Side-chain substitutions in a nanobody modelled against a bacterial DUF86 protein

The site on this bacterial DUF86 domain-containing protein poses a mixed chemical problem. Its largely helical surface places charged and polar side chains beside nonpolar ones, so a binder must cover hydrocarbon without stranding charges or hydrogen-bonding groups. The binder here is a 126-residue nanobody. Structures and outcomes alike are computed, and no statement about binding rests on experiment.

Target sequence: MGFVCGCASVCCGRLCVSSRDWIHWVRDILEAIGDIQEYTQGLDPDTFASNKRTLHAVVYCLIVIGEAERHIPEDVKARHPDAPWHSMRGMRNFLVHEYPWVSPSVIWETATKNLPPLVEPLQRMIEAEA

Starting nanobody: QVQLVESGGGPVEAGGSLRLSCAASGRTSKNYDMAWFRQAPGKEREFLSVLFALLNTTSIADSVKGRFTMSRDPAKITVYLQMNGLKPEDTAVYYCAAIFASDDDDDTTAKSYDDWGQGTQVTVSS

Here is the predicted structure of the unmutated complex.
């Protein structure tokens, strides 16, 4: 529950409007990363590549990350340069249009190497803005 | 914002090869997507390739597919453009560009990119 009580121009009967509606999109990114960690747990690159069901589930989560990023305001993203914002959207756009050309090893590296380091910065972002 | 420095340009004979480098600096440069553009005399800047930092893969323009390859060093601070089978029509100033956060979904448009290098000249002789 991270919102700032935003007041309209009238002090009495103040409207408490969350100025941080974007926070749930960051939580969606974190949830998708967590799901990917769960789906890849106990696998290696070879078993991942041969498990089509898991591969598709991970790809879906990667797309969710990019969709969530689109809803976060640019001024908010500018304050938090420790996350690769455009790259999240670029990832989704590439996968939607080019998925047949993306090798499972690229997906595996993204899922297991490139995404986990984003968890702590994104958690700190939520805490700093709460 | 990042600072970008291109190198590796110069004269080359038709059919030859050249490898361009772009060094990125700045405290968050690893979080930027990086691209190569070129500008031939009298023409607009032409998109060549983009490398997505997170997915660590590239998209490349049809006009140079099969001849040009973009890559990044493992430290994620330098990107390369390997150019093979060069032709006189590849003569241009080659630019490195970077994008951090943009509402524009079109990665092939120069206006989408926040930071640019000064360019390196490639001249392909017959």
């Amino acid at each position: 529950m991270g919102f700032v009580c935003g007041c309209a121009s009238v002090c009495c009967g103040r409207l408490c409007v969350s100025s941080r509606d974007w926070i749930h999109w960051v939580r969606d990114i974190l949830e998708a990363i967590g799901d990917i960690q769960e789906y890849t747990q106990g696998l290696d690159p070879d078993t991942f590549a041969s498990n089509k069901r898991t591969l598709h589930a991970v790809v879906y989560c990667l797309i969710v990350i990019g969709e969530a990023e689109r809803h976060i305001p640019e001024d908010v993203k500018a304050r938090h340069p420790d996350a690769p914002w455009h790259s999240m959207r670029g990832m989704r756009n590439f996968l939607v249009h080019e998925y047949p050309w993306v090798s499972p090893s690229v997906i595996w590296e993204t899922a297991t190497k490139n995404l986990p380091p984003l968890v702590e910065p994104l958690q700190r972002m939520i805490e700093a803005e709460a | 914002q990042v600072q970008l420095v291109e190198s590796g340009g110069g004269p080359v004979e038709a059919g030859g090869s050249l490898r361009l480098s772009c060094a990125a600096s700045g405290r968050t440069s690893k979080n930027y997507d990086m691209a190569w553009f070129r500008q031939a005399p009298g023409k607009e800047r032409e998109f060549l390739s983009v490398l997505f930092a997170l997915l660590n893969t590239t998209s490349i323009a049809d006009s140079v597919k099969g001849r040009f390859t973009m890559s990044r060093d493992p430290a994620k601070i330098t990107v390369y453009l390997q150019m093979n089978g060069l032709k006189p029509e590849d003569t241009a100033v080659y630019y490195c560009a970077a994008i951090f956060a943009s509402d524009d979904d079109d990665d092939t448009t120069a206006k989408s990119y926040d930071d640019w290098g000064q360019g390196t000249q490639v001249t392909v002789s017959s």

Numbering is sequential along each chain and follows no antibody scheme. At the start, the nanobody's CDR1 lies along target P81 to S87, CDR2 reaches target M91 and F94, and CDR3 meets target H86 and nearby charges. Every substitution is in the nanobody, and each variant is compared with the template, the best design up to that point.

The first variant is N31S+A53W+F100D. In CDR1, N31 hydrogen bonds to the backbone of target P81; in CDR2, the A53 backbone bonds to target S87; and in CDR3, F100 rests against target P81 and W85. The variant is inferior by the score. W53 adds contacts with target P84 and N114, but S31 loses its hydrogen bond and D100 only grazes target H86. A carboxylate probably suits this nonpolar spot poorly, although the three effects cannot be separated.

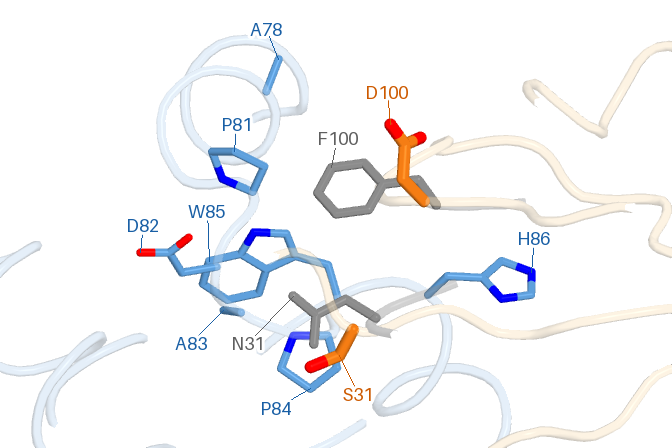
F100D and N31S near target P81, P84, W85 and H86, with old side chains gray, new ones orange and target residues blue. In every panel, a dashed line is a polar contact in that particular model; a bond that most other predictions lack is treated as absent in the text.

S102T alters a CDR3 serine whose backbone bonds to target E74 and R89. By the score it is superior, and it becomes the template. T102 keeps only the R89 bond, while nanobody N31, F52 and L54 gain contacts with target D82, H86 and P84, respectively. The binder may seat a little differently, since the added methyl makes no contact that explains the gain.

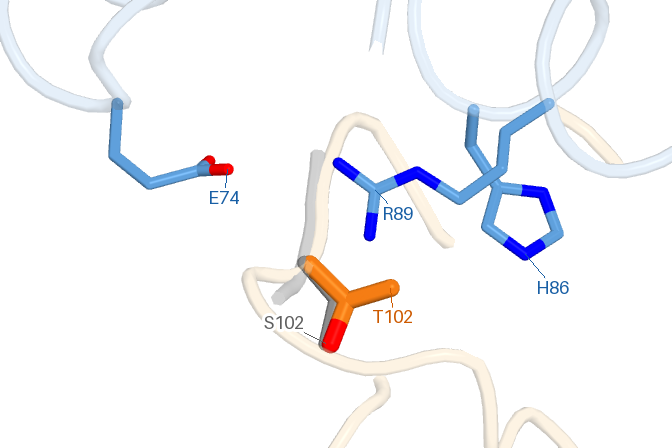
S102T beside target E74, H86 and R89.

F52R replaces a CDR2 ring lying across target H86, G90 and F94. The result is far inferior. R52 reaches only F94, and CDR1 loses interactions, including the salt bridge from its R27 to target D82. A long, charged side chain probably fits badly over the shallow surface at the target's glycine.

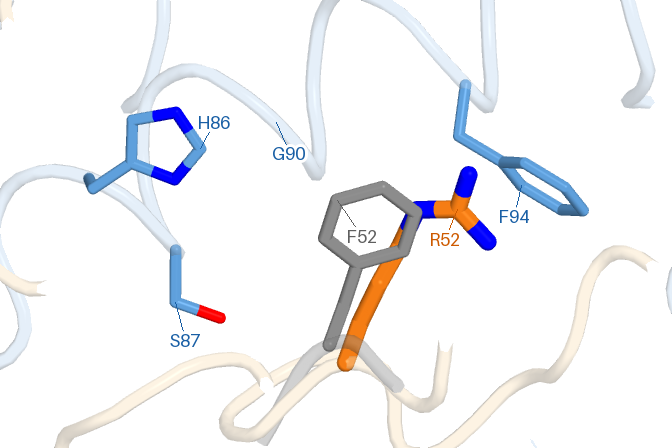
F52R with target H86, S87, G90 and F94.

D33E+L55N+D104Q touches all three loops. D33 hydrogen bonds to target H86 and S87, L55 sits among target M91, F94, L95 and V106, and the D104 backbone bonds to target R89. This variant scores as far inferior, and the model finds no reliable placement for it. An amide in the hydrophobic patch or an overlong acid at 33 could be responsible, but neither is isolated.

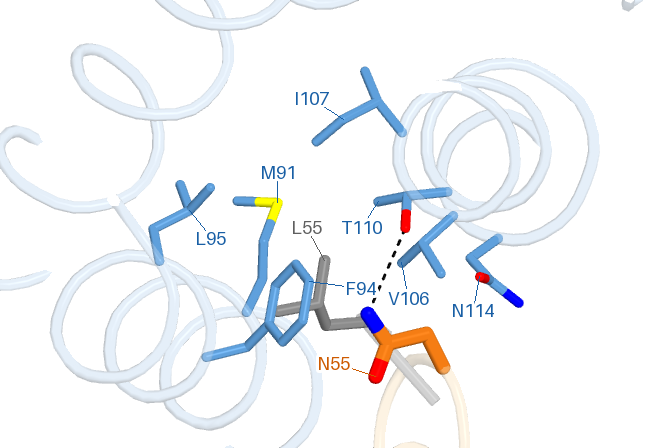
L55N with target M91, F94, L95 and V106.

F100L exchanges the ring that now contacts target K77, P81 and W85 for a smaller aliphatic group. It is superior by the score and is carried forward. L100 retains P81, W85 and the backbone-to-backbone bond with target H86, and nanobody D103 gains a backbone bond to target E74. Leucine may supply enough nonpolar surface while letting CDR3 settle more easily.

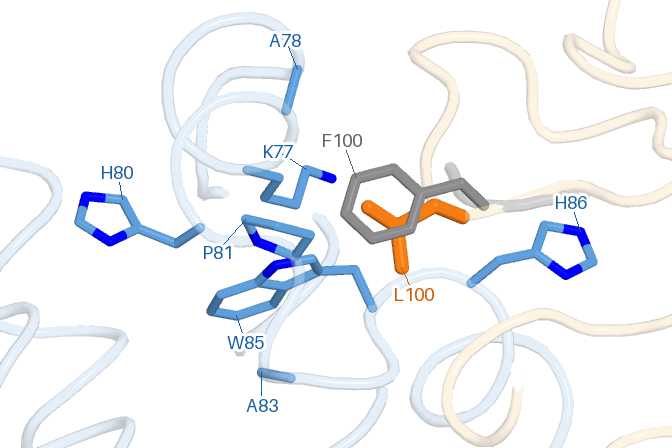
F100L among target K77, P81, W85 and H86.

D103K reverses a CDR3 charge that lies close to the like charge of target E74. The score rates it inferior. K103 still touches E74, but forms no salt bridge and loses the backbone hydrogen bond. Local loop geometry may matter more here than simple charge matching.

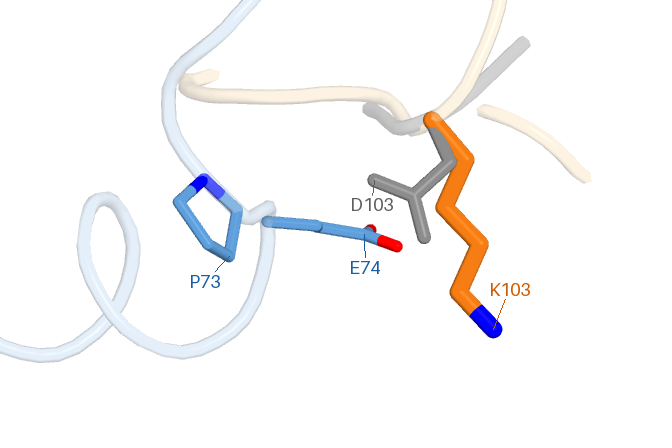
D103K next to target P73 and E74.

A53P acts on the alanine whose backbone bonds to target S87. This variant is inferior to the template. P53 touches S87 without the hydrogen bond, plausibly because proline has no amide hydrogen and restricts the backbone.

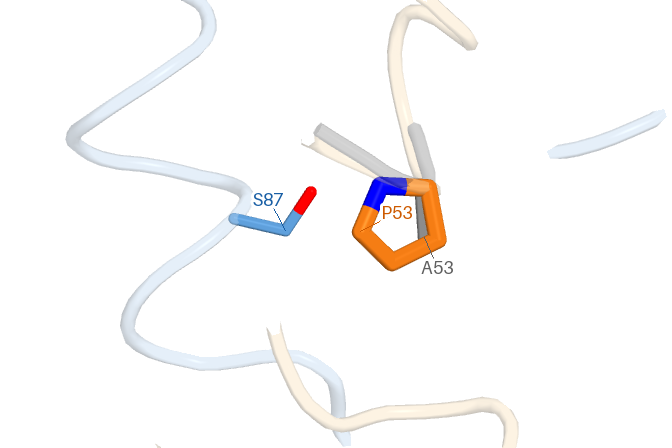
A53P beside target S87.

T102R puts a long cation where threonine makes a backbone bond to target R89. By the score, the change is inferior. That bond survives and nanobody D103 gains a salt bridge to target K77, but D103 also nears target E69, and contacts with target W85, H86 and T110 lapse. Arginine beside the target's own arginine may displace the loop.

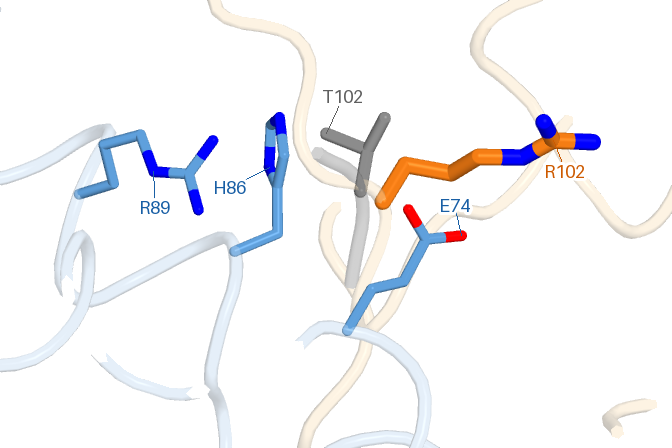
T102R near target E74, H86 and R89.

F52L+L54I+D103E makes three conservative changes. F52 covers target H86 and G90, L54 nestles among target P84, S87, M88, M91, N114 and L115, and D103 adjoins target E74. The score is essentially unchanged, so the template stands. L52 keeps G90, I54 keeps most of its neighbours and its backbone bonds, and the E103 backbone bonds to target R89. Similar chemistry appears tolerated, though opposing effects could cancel.

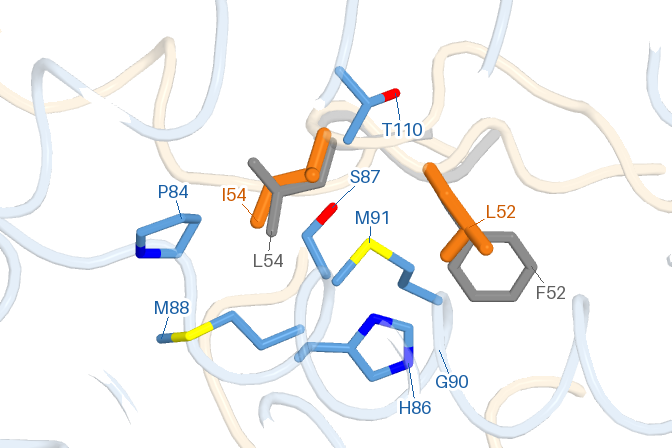
L54I and F52L with target S87, M88, G90 and M91.

In N31R+L55V+L100M, the outgoing asparagine bonds to the backbone of target P81 and D82, L55 spans the hydrophobic patch, and L100 contacts target P81 and W85. The combination is far inferior by the score. R31 loses both bonds, V55 no longer reaches target L95 or V106, and M100 keeps only a backbone bond to target H86. Nanobody D33 also loses hydrogen bonds, so the cost may be spread across the interface.

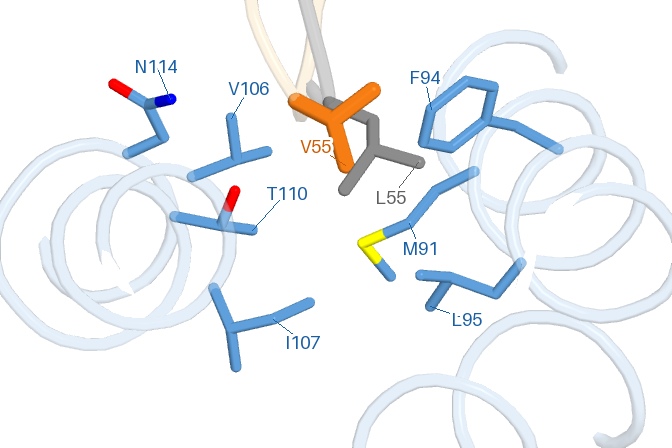
L55V with target M91, F94, L95, V106 and T110.

A101P replaces a CDR3 alanine that touches target K77. The outcome is far inferior. P101 contacts target W85 instead, and CDR1 loses contacts with target P81, A83 and S87. Proline probably bends the loop enough to shift the whole binder.

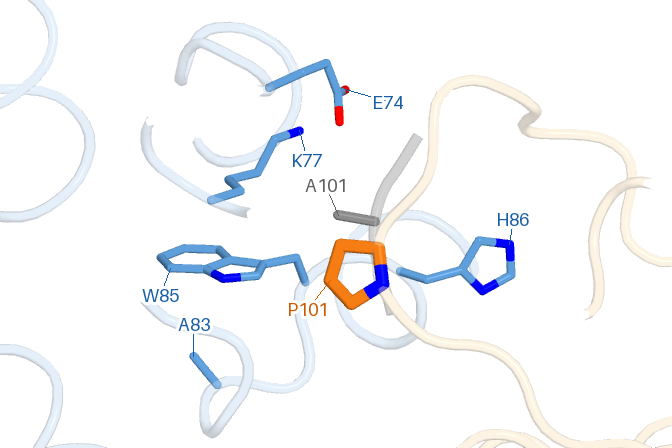
A101P near target K77, W85 and H86.

T102I removes the hydroxyl from the residue whose backbone bonds to target R89. It is level with the template and is not retained. I102 keeps the bond and adds contact with target H86 and R89, suggesting that the hydroxyl is dispensable and the extra surface worth little.

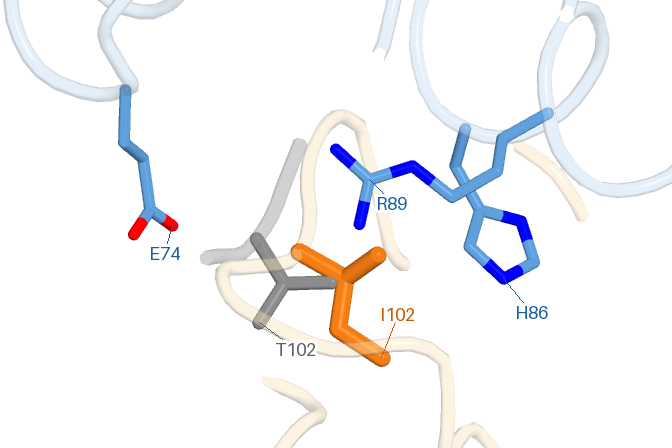
T102I beside target H86 and R89.

T57V swaps hydroxyl for methyl on a CDR2 residue touching target F94. The score shows no real difference, and the template stays. V57 makes the same contact, as expected for a side chain of similar shape.

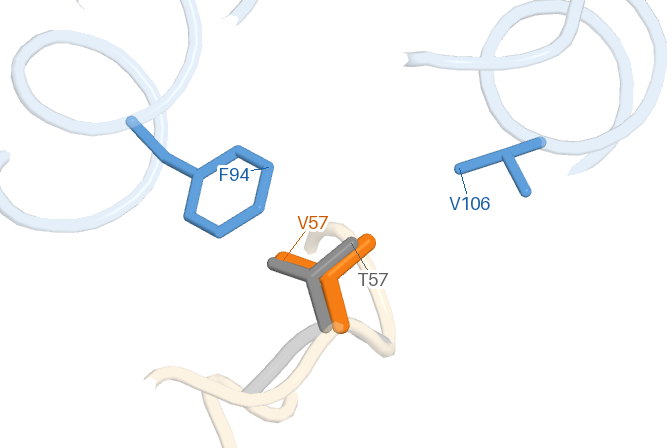
T57V with target F94 and V106.

D105A removes the CDR3 carboxylate that pairs with target R70 and R89. The variant is inferior by the score. A105 merely brushes R89, and a new backbone bond from nanobody D103 to that arginine does not compensate. Loss of both salt bridges is the likely cause.

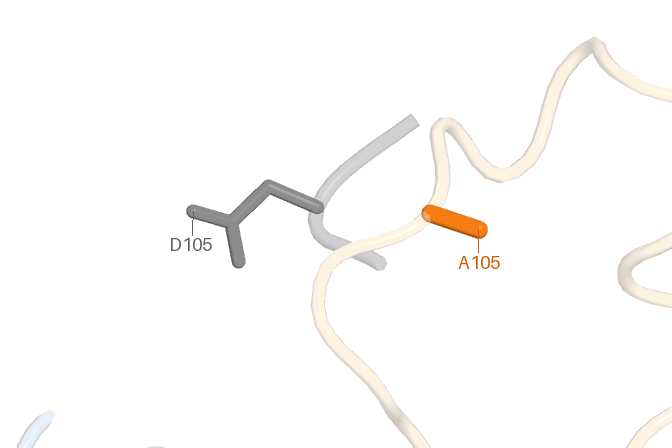
D105A, with the old binder laid onto the new pose and no target residue close enough to be drawn.

A53K+T57V+A101F changes the backbone partner of target S87, the threonine against target F94 and the alanine against target K77. The set is superior by the score and becomes the template. K53 and V57 preserve the earlier contacts, F101 spreads over target E74, K77 and A78, and nanobody L54 regains target L118. The ring lying along the hydrocarbon parts of these side chains is a plausible source of the gain. T57V alone is neutral, but A101F and A53K are not separated.

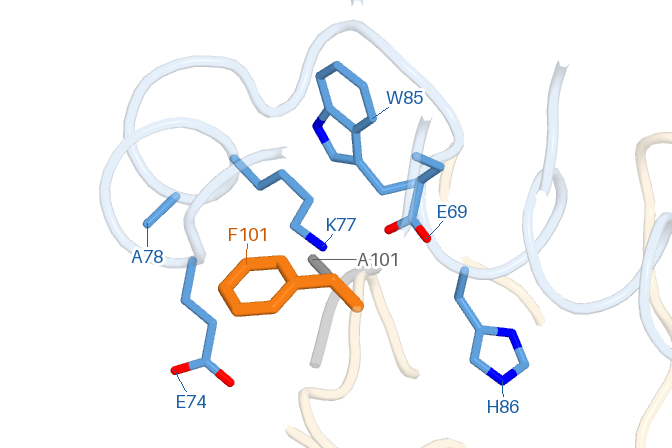
A101F with target E74, K77 and A78.

N31I+L55H+V57P replaces the asparagine bonded to target P81 and D82, the leucine in the hydrophobic patch and the valine against target F94. It ranks as far inferior, with no dependable binding geometry. Lost hydrogen bonds, a polar ring in the patch and a constrained backbone could each contribute.

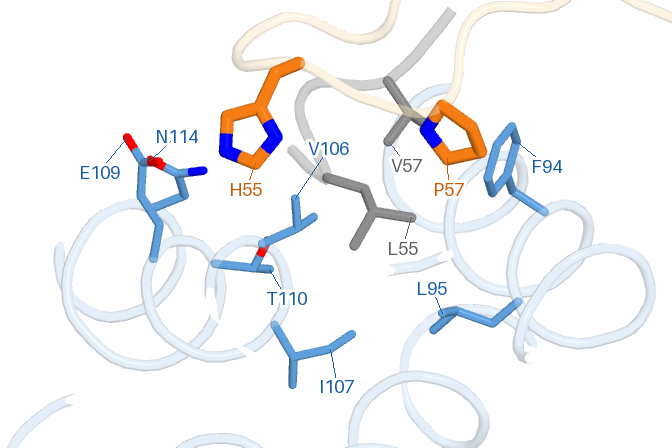
L55H and V57P near target F94, L95 and V106, with the variant laid onto the earlier design's pose.

F52I substitutes a branched aliphatic group for the ring over target H86, G90 and F94. The score barely moves, and F52 stays. I52 contacts target S87, G90 and M91, which suggests that this position needs nonpolar bulk more than aromaticity.

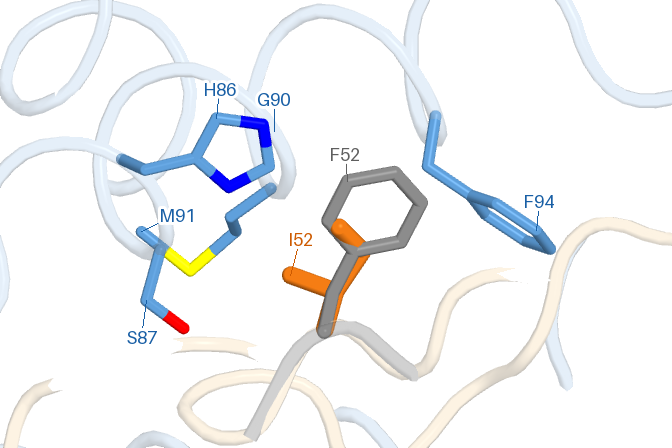
F52I with target S87, G90, M91 and F94.

T102S restores the original serine at the backbone contact with target R89. It is indistinguishable by the score and is not adopted. S102 keeps the bond, so threonine's earlier advantage seems to depend on the surrounding residues.

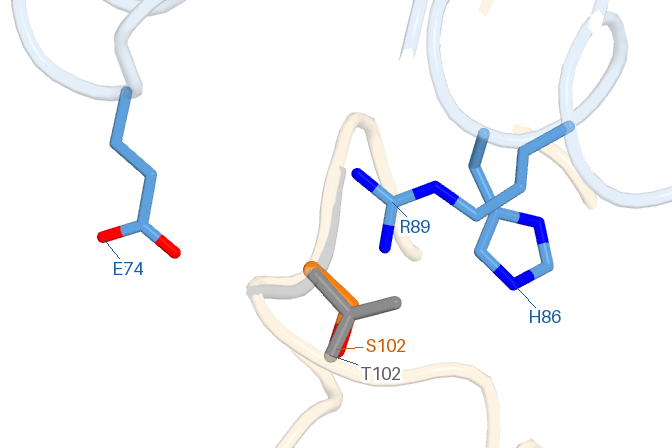
T102S beside target E74, H86 and R89.

The best design overall carries A53K+T57V+F100L+A101F+T102 in place of the original residues, the last introduced as S102T. It is far superior to the start by the score, and its interface is predicted with confidence.

Final nanobody: QVQLVESGGGPVEAGGSLRLSCAASGRTSKNYDMAWFRQAPGKEREFLSVLFKLLNVTSIADSVKGRFTMSRDPAKITVYLQMNGLKPEDTAVYYCAAILFTDDDDDTTAKSYDDWGQGTQVTVSS

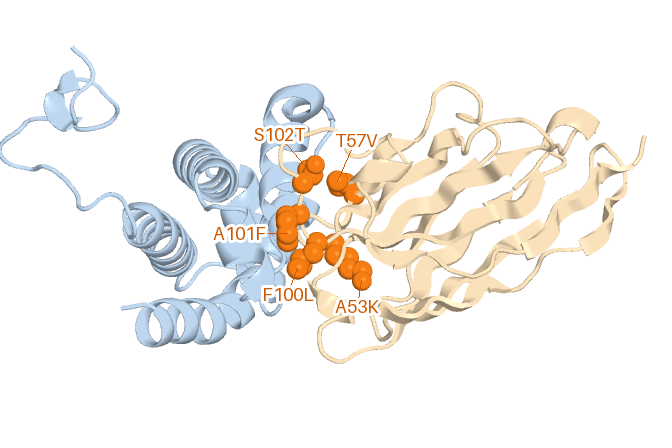
The final complex, with the target pale blue, the nanobody pale orange and side chains that differ from the start as orange spheres.

The predictions favor a binder that joins two nonpolar regions with a line of hydrogen bonds. In CDR2, they favor a hydrophobic residue at 52 over target G90, leucine or possibly isoleucine at 54 against target M88 and L115, and leucine at 55 among target M91, F94, L95 and V106. In CDR3, they favor leucine at 100 against target P81 and W85, probably an aromatic ring at 101 along target K77, and aspartate at 105 for target R70 and R89. Nanobody N31 and D33 supply hydrogen bonds to the target's P81 to S87 stretch, although they, like L55, are altered only in combinations. Position 102 accepts serine, threonine or isoleucine, and 57 accepts threonine or valine. The predictions disfavor proline at 53 or 101, arginine at 52 or 102, lysine at 103 and removal of the acid at 105, and, less certainly, polar side chains at 55 or 100.